# Reading a minibinder interface on a PRC-barrel protein

Target, a bacterial PRC-barrel domain-containing protein: MIASREHNGKSLISIIDGKDLGEIKGLYLDLDMRHVAGVFTGTEGLINRKALAVSRSDVNVMGIDAWLVSGSDVIHPLEEIPESSLFIPVSDLHGREIQTEGGTKLCVVDDVLIDNDGHVLGFALGKVFAQGPLAERKAIARDAITDLGSREKPMTANLSQAESLSIQTI

Starting design, a 68-residue minibinder: MSKTLEERFEEAIKLMEEAAKENPEFAEYAPMFKVVYKNGDDERIKDIAIRVFKSKVEEYKEKKKEEQ

Predicted starting complex, target first:
Amino acid sequence: MIASREHNGKSLISIIDGKDLGEIKGLYLDLDMRHVAGVFTGTEGLINRKALAVSRSDVNVMGIDAWLVSGSDVIHPLEEIPESSLFIPVSDLHGREIQTEGGTKLCVVDDVLIDNDGHVLGFALGKVFAQGPLAERKAIARDAITDLGSREKPMTANLSQAESLSIQTI
Amino acid sequence: MSKTLEERFEEAIKLMEEAAKENPEFAEYAPMFKVVYKNGDDERIKDIAIRVFKSKVEEYKEKKKEEQ
């Protein structure tokens, strides 16, 4: 288990020919924030800069120093990837608040915690407003989240689950 | 403890072949590893290939130990 930002800078290497295609510059999640859905690799163009991405379906191995991809032609403009309308950039989650179901502020998301197979285990926390297990652990399990919110609305967590559910740490 | 890339490659292949006897996933990994290692543009890519696949074997060993 590691934070998503720790994948930044890893090479993307084709399993067909061993070529280094570029590097991870960020990750995308699916809409329910349960799985990695894609990889942000940079932008193209000078005037109308467009995000370049690799679909999760083209990732064969999520390795410690590199991710291995299915071919040398897997990097596409994000808009050309059909499922990308359902992608959530991990960067959109940085700074998102998490509240209780009663509306009390709990903490702030810093990053996403991902296992070695691209499953979202939970969120790393930057600031925690309450003393206790969350403040000591600085992480909250995905299963404790009952509403994901949006860029303009906080996540909602079940407080009991937020405090009691463990997540495997590295 | 200074090993060459080729020595490390051969060690990693042997580890993956042993793991493949118990987990078919490593039988799929071995061809990928060989292609990436052999066709890698430079020693950096070859070193990365070795580290990636050895780490997958170690990950499997940790999961198996936890199941026991």

The site on the target combined strand residues, including Ile13, Val61, Met62 and Leu68, with loop residues, including Ile15 to Gly18, Asp20, Gly63 to Asp65, Asn116 and Asp117. The binder faced it with helices 2 and 3.

All structures and binding changes here were computed, and none was checked by measurement. Each round edited the reference, meaning the best design so far, and every edit was in the binder.

## Round 1: Arg44Glu and Val52Leu

In helix 3, Arg44 hydrogen-bonded to target Ser11 and formed a salt bridge with target Asp20, while Val52 rested on target Gly63. The variant was predicted to bind far less strongly than the starting design.

Glu44 held no lasting contact. Leu52 extended to target Ala66 and Leu68, but binder Phe53 and Lys56 lost contacts. Placing an acid near the target's aspartate was probably costly, though the edits were not separated.

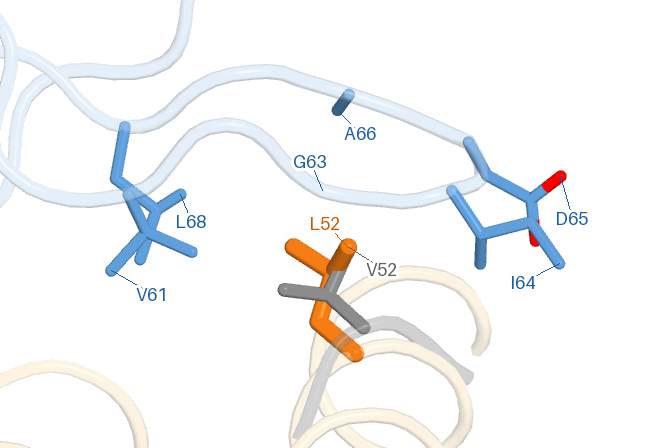
Val52Leu near target Gly63, Ala66 and Leu68, with the old side chain gray, the new one orange and target residues blue. These views use one predicted model apiece and draw its polar contacts as dashes; the discussion ignores those that don't recur across predictions.

## Round 2: Lys3Met and Val36Ile

Lys3 lay in a loop without steady target contact, and Val36, in helix 2, leaned on target Ile13. The computed verdict on binding was an improvement, and this variant became the reference.

Met3 stayed off the interface, whereas Ile36 touched target Ile13, Ile15, Gly18 and Leu68. Its extra carbon plausibly filled this hydrophobic patch better, although neither edit was tested alone.

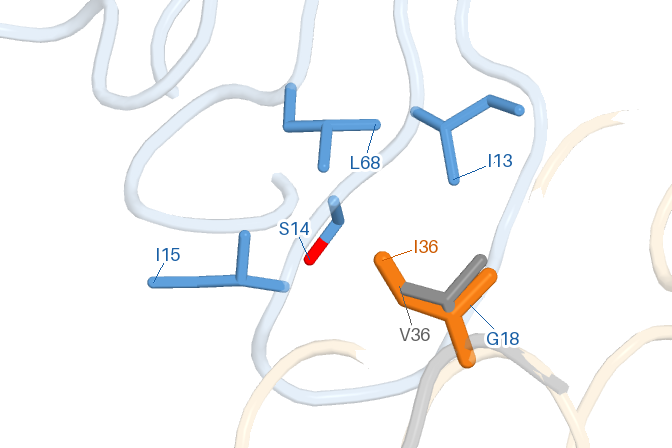
Val36Ile among target Ile13, Ile15, Gly18 and Leu68.

## Round 3: Ile36Glu and Asp41Ser

Ile36 occupied that patch, and loop residue Asp41 had no regular partner on the target. We would expect this variant to bind much more weakly than the reference.

No reliable pose emerged, leaving no contacts to read. Burying a carboxylate among nonpolar side chains strips away its water without compensation, which makes Glu36 the likelier cause.

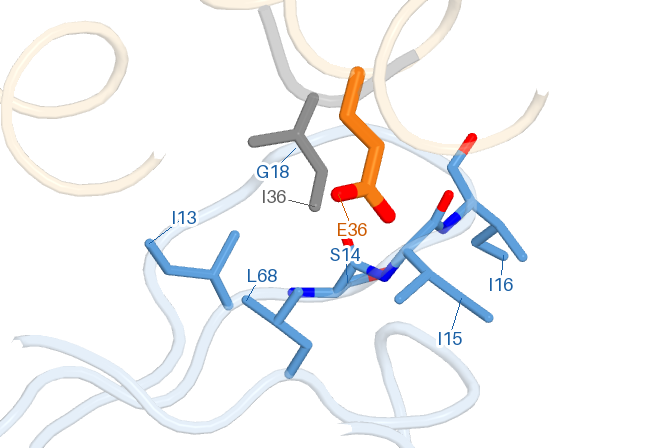
Ile36Glu overlaid on the reference's pose, near target Ile13, Ile15 and Leu68.

## Round 4: Met32Gln and Lys56Ile

Met32, in helix 2, touched target Ile15. Lys56, in helix 3, lay against target Val61 and hydrogen-bonded to the backbone of target Met62. Carrying these edits, the binder was impaired in predicted binding.

Gln32 and Ile56 kept the packing, but the backbone bond vanished. Lysine offers both a greasy stem and a hydrogen-bonding tip, and isoleucine can replace only the stem, which may explain part of the loss.

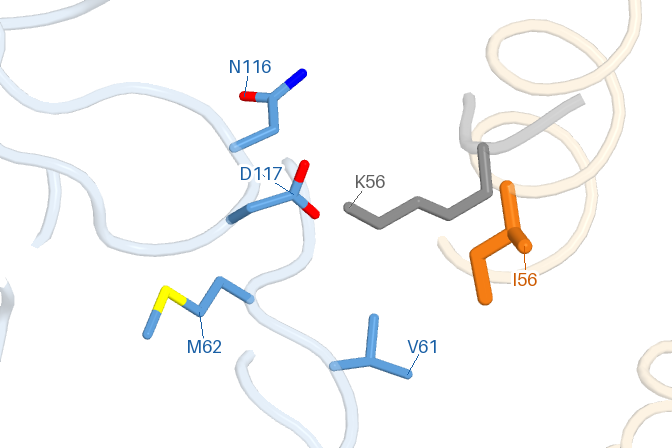
Lys56Ile beside target Val61 and Met62.

## Round 5: Met32Ile and Val35Pro

Met32 met target Ile15, and Val35, a helical turn along, met target Ile16 and Asp17. In the model, adding these edits made binding much weaker.

Ile32 retained its partner, but Pro35 only grazed target Ile15, and binder Ile36 lost target Ile13 and Gly18. Proline lacks the amide hydrogen that a helix needs, so it may have distorted helix 2.

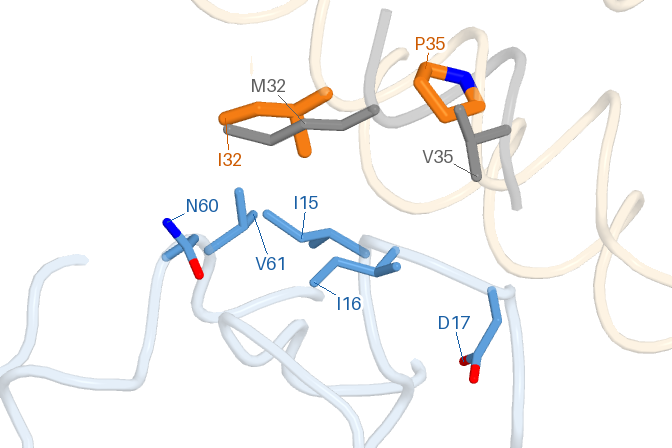
Met32Ile and Val35Pro near target Ile15, Ile16 and Asp17.

## Round 6: Val35Trp and Ile36Tyr

Val35 faced target Ile16 and Asp17, and Ile36 sat in the adjoining hydrophobic patch. The variant seemed, by prediction, to bind far less strongly than the reference.

The complex could not be modelled with confidence. Large neighboring rings probably needed more room than this surface offered, so hydrophobicity alone appeared insufficient.

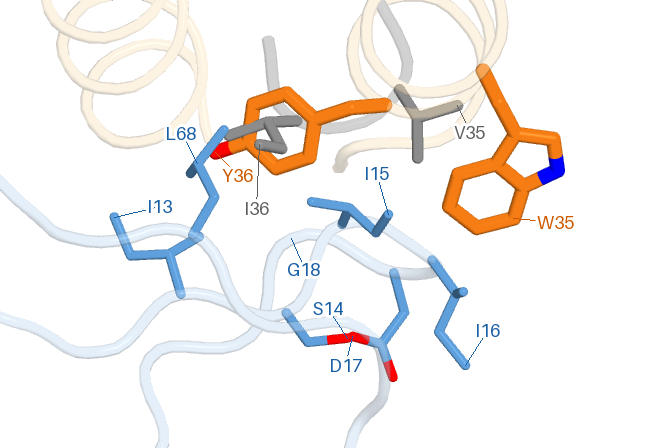
Val35Trp and Ile36Tyr near target Ile13, Ile15, Ile16 and Leu68.

## Round 7: Asp41Val and Glu59Thr

Asp41 made no steady target contact. Glu59, in helix 3, packed against and hydrogen-bonded to target Asn116, despite the like charge of target Asp117 nearby. Predicted binding worsened sharply.

Val41 found no partner, and Thr59 merely brushed target Asn116. Threonine was probably too short to keep the hydrogen bond, although valine might also have disturbed the binder's loop.

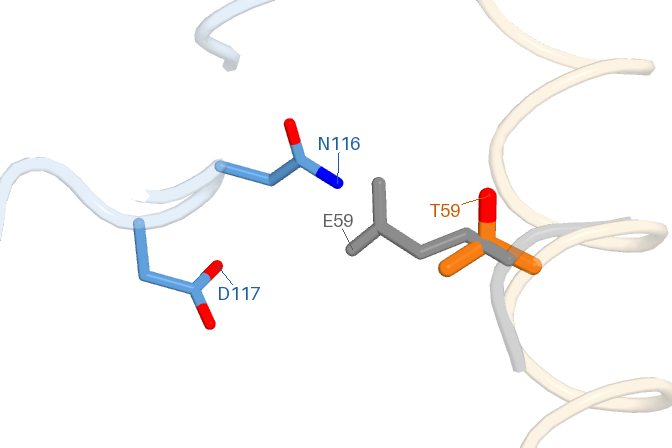
Glu59Thr near target Asn116 and Asp117.

## Round 8: Ser55Gly and Lys63Arg

In helix 3, Ser55 touched target Ile64, and Lys63 formed a salt bridge with target Asp117. We would expect binding on par with the reference, which was retained.

Gly55 lost its contact, and Arg63 kept only a faint one with target Asp117. Both original interactions apparently contributed little, as is common for exposed salt bridges.

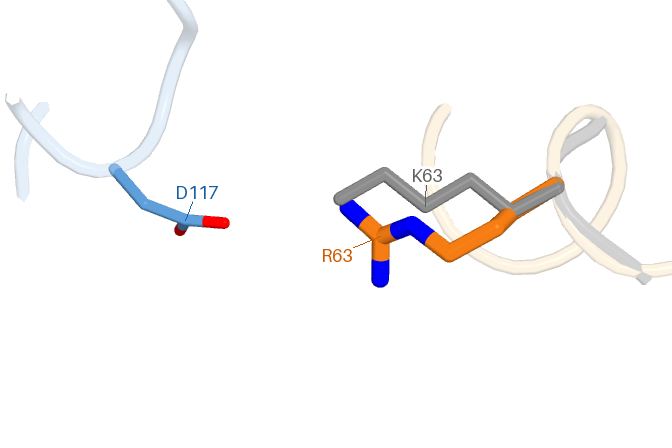
Lys63Arg beside target Asp117.

## Round 9: Ile48Leu and Lys56Tyr

Ile48, in helix 3, rested on target Asp65, while Lys56 engaged target Val61 and the Met62 backbone. With these edits, modelled binding was severely impaired.

Leu48 added target Ile13 and Ala66 to its contacts. Tyr56 stayed on target Val61 but made no backbone bond. As in round 4, that missing bond was a plausible cause, and broader packing did not rescue the variant.

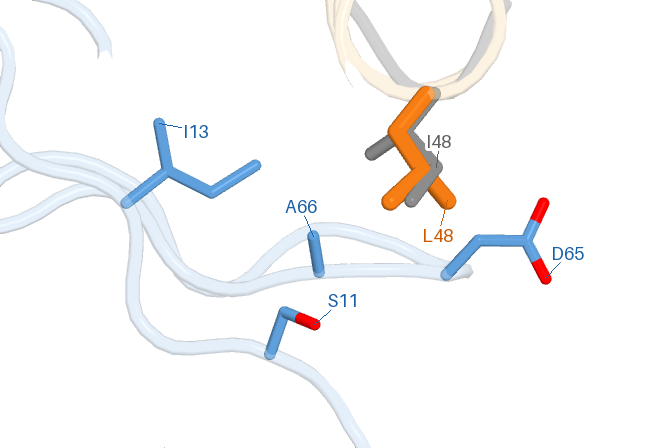
Ile48Leu near target Ile13, Asp65 and Ala66.

## Round 10: Glu17Gln and Ser55Gly

Binder Glu17, in helix 1, had no steady target contact, and Ser55 lay against target Ile64. Adding these edits made essentially no predicted difference, so the reference stood.

Neither new residue engaged the target, while binder Val52 picked up target Leu68. The serine's small contact again looked dispensable.

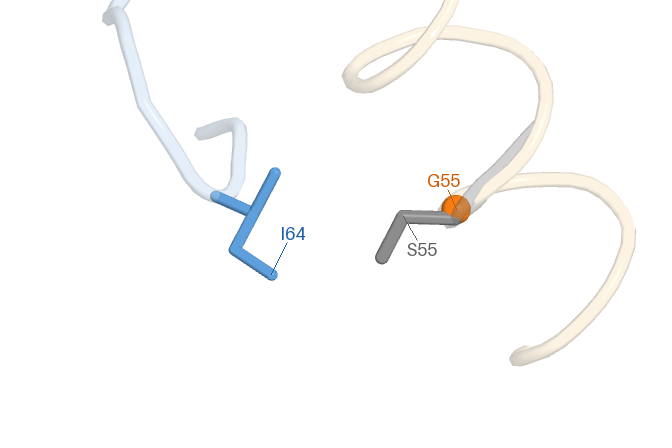
Ser55Gly beside target Ile64.

## Round 11: Ile48Val and Val52Tyr

Ile48 and Val52, a turn apart on helix 3, met target Asp65 and Gly63 respectively. The variant was predicted to bind far less strongly than the reference.

Its placement on the target was uncertain. Glycine lets a helix approach closely, so a tyrosine ring opposite target Gly63 may have forced the surfaces apart. Shortening binder residue 48 could also have contributed.

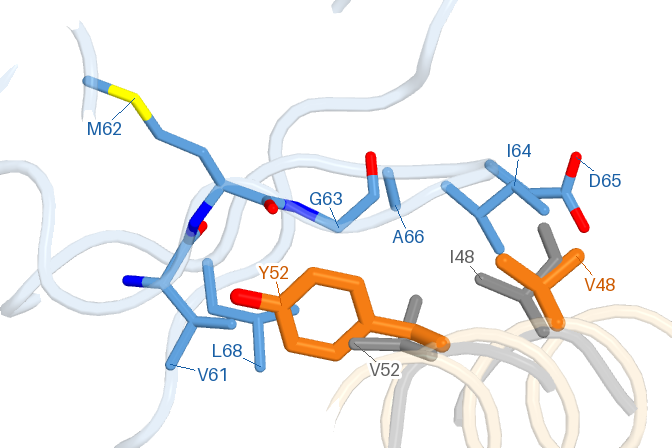
Ile48Val and Val52Tyr overlaid on the reference's pose, near target Gly63, Asp65 and Ala66.

## Round 12: Tyr29Phe and Lys56Tyr

Tyr29, in helix 2, and Lys56 both touched target Val61, with the lysine also bonding to the target's Met62 backbone. The computed verdict was a large loss of binding.

Phe29 no longer held the target, and Tyr56 again packed without the hydrogen bond. Every replacement of Lys56 had lost both that bond and predicted strength, implicating the lysine, although each came with another edit.

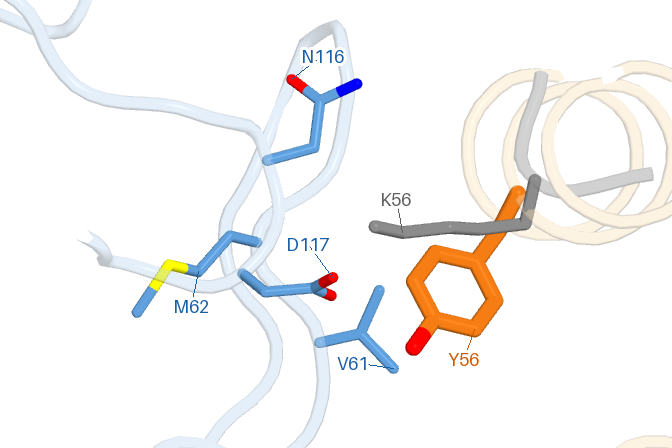
Lys56Tyr beside target Val61 and Met62.

## Round 13: Ser55Gly and Glu62Ala

Ser55 contacted target Ile64, whereas binder Glu62, further along helix 3, had no lasting partner. Expected binding was about level with the reference, and neither edit was kept.

Gly55 and Ala62 stayed clear of the target. Binder Val52 gained target Ala66 and Leu68 without evident benefit. Glycine at position 55 had now been tolerated alongside several different edits.

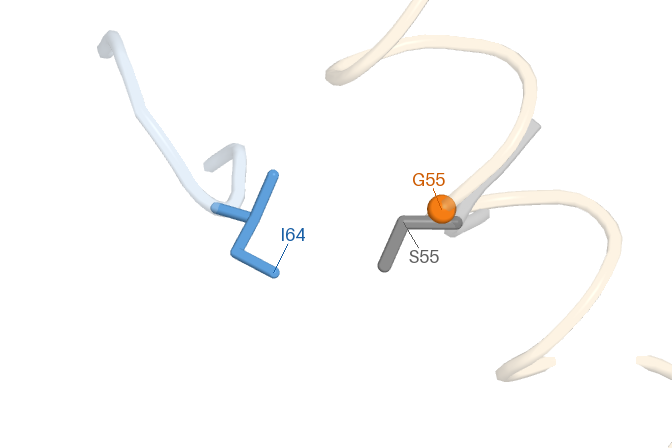
Ser55Gly next to target Ile64.

## Round 14: Tyr29Trp and Ile45Tyr

Tyr29 leaned on target Val61, and Ile45, in helix 3, on target Ile13 and Asp20. Carrying these edits, the binder was greatly impaired in predicted binding.

Both new rings kept those partners, and Tyr45 added a hydrogen bond to target Asp20. However, binder Arg44 lost its links to target Ser11 and Asp20. The tyrosine may have displaced the arginine, gaining a bond at the expense of a more useful salt bridge.

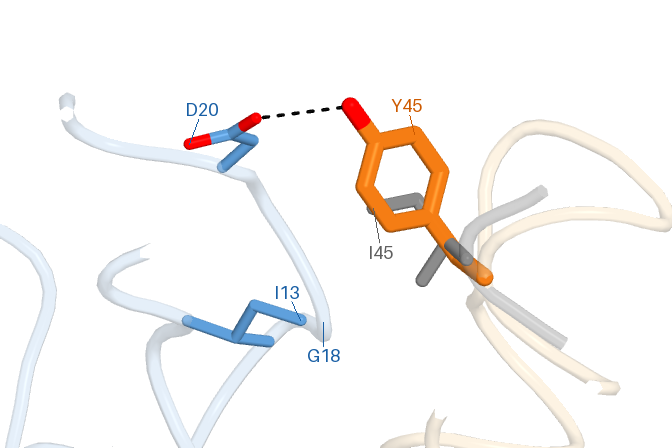
Ile45Tyr near target Ile13, Gly18 and Asp20.

## Round 15: Val52Leu and Phe53Leu

Val52 sat over target Gly63, and its helix 3 neighbor Phe53 touched target Leu68. These edits were predicted to make binding weaker.

Leu52 again reached target Ala66 and Leu68, but Leu53 lost hold of the target. Binder Ile36, Ile45 and Ile48 each shed a contact too. As in round 1, the longer residue 52 may have gained packing at its neighbors' expense.

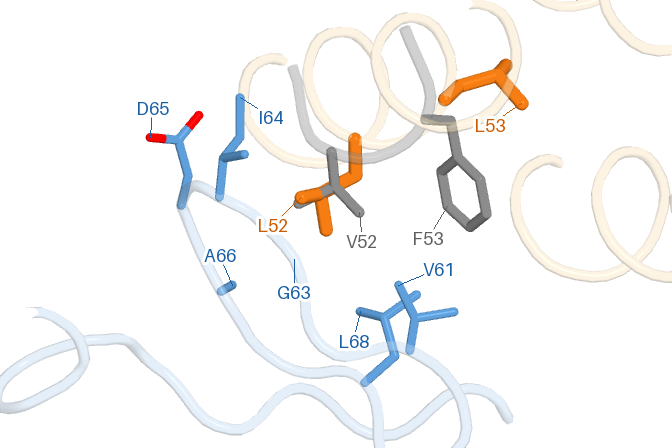
Val52Leu and Phe53Leu near target Gly63, Ala66 and Leu68.

## Round 16: Tyr29His and Val35Asp

Tyr29 met target Val61, and Val35 met target Ile16 and Asp17. In the prediction, this variant bound less strongly than the reference.

His29 scarcely reached target Val61, and Asp35 only skimmed target Ile15. Binder Asn39 gained a hydrogen bond to the target's Ile16 backbone, as it also had in round 5. Poorer packing and an acid near target Asp17 could each have outweighed it.

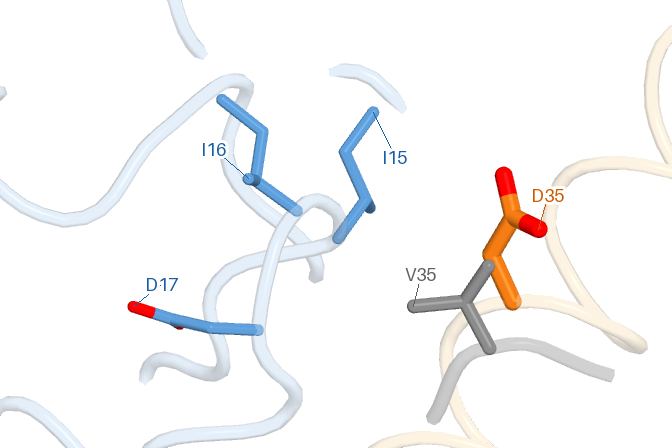
Val35Asp near target Ile15, Ile16 and Asp17.

## Round 17: Asn39Phe and Glu59Arg

Asn39, in helix 2, lightly touched target Ile16 and Asp17, and Glu59 hydrogen-bonded to target Asn116. The computed verdict was that binding worsened.

Phe39 hardly met target Asp17. Arg59 grazed target Asn116 and formed no salt bridge with target Asp117, while binder Lys56 lost its bond to target Met62. As with threonine, losing glutamate's hydrogen bond seemed to matter more than relieving charge repulsion.

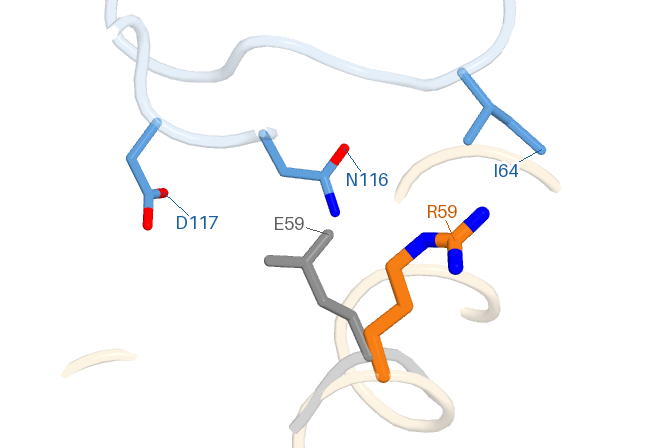
Glu59Arg near target Asn116 and Asp117.

## Round 18: Met1Ser and Val35Ser

Met1, at the binder's N-terminus, made no steady target contact, and Val35 lay against target Ile16 and Asp17. We would expect stronger binding than the reference's, and both edits were carried forward.

Ser1 remained off the interface. Ser35 packed against target Ile15 and hydrogen-bonded to its backbone, while binder Asn39 bonded to the target's Ile16 backbone. The Asn39 bond had also accompanied proline and aspartate at position 35, so serine's own bond was the likelier advantage, though Ser35 was not tested alone.

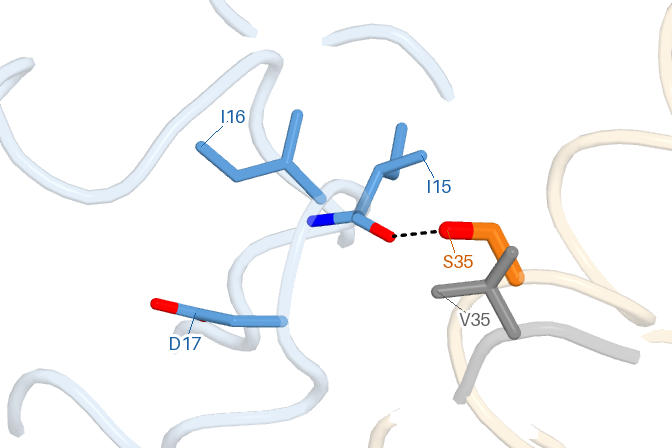
Val35Ser beside target Ile15, Ile16 and Asp17.

## The final design and what the target wants

The best design overall carried Met1Ser, Lys3Met, Val35Ser and Val36Ile. Its interface was modelled with confidence, and its predicted binding was far better than the starting design's.

Final sequence: SSMTLEERFEEAIKLMEEAAKENPEFAEYAPMFKSIYKNGDDERIKDIAIRVFKSKVEEYKEKKKEEQ

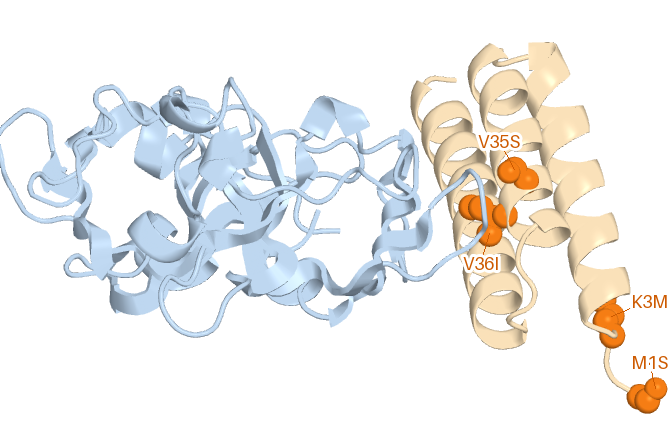
The whole final complex, with the target pale blue, the binder pale orange and side chains that differ from the start as orange spheres.

Because edits came in pairs, preferences at single positions remain inferences. The predictions favored a closely fitted nonpolar center: binder Ile36 against target Ile13, Ile15 and Leu68, supported by Ile45 and Ile48, with compact Val52 over target Gly63. Binder Tyr29 and Phe53 supplied aromatic packing against target Val61, and Met32 covered target Ile15.

Around that center, they favored polar side chains of the right reach. Binder Ser35 and Asn39 bonded to the backbone of target Ile15 and Ile16, Lys56 to that of target Met62 and Asn116, and Glu59 to target Asn116. Binder Arg44 paired with target Asp20, and Arg51, never edited, with target Asp65. Binder positions 55 and 63 appeared more forgiving.

The predictions disfavored acids at binder positions 35, 36 and 44, proline within helix 2, bulky rings at 35, 36, 45 and 52, and replacements of Lys56 or Glu59 that gave up their hydrogen bonds. Added contacts looked worthwhile only when the key existing ones survived.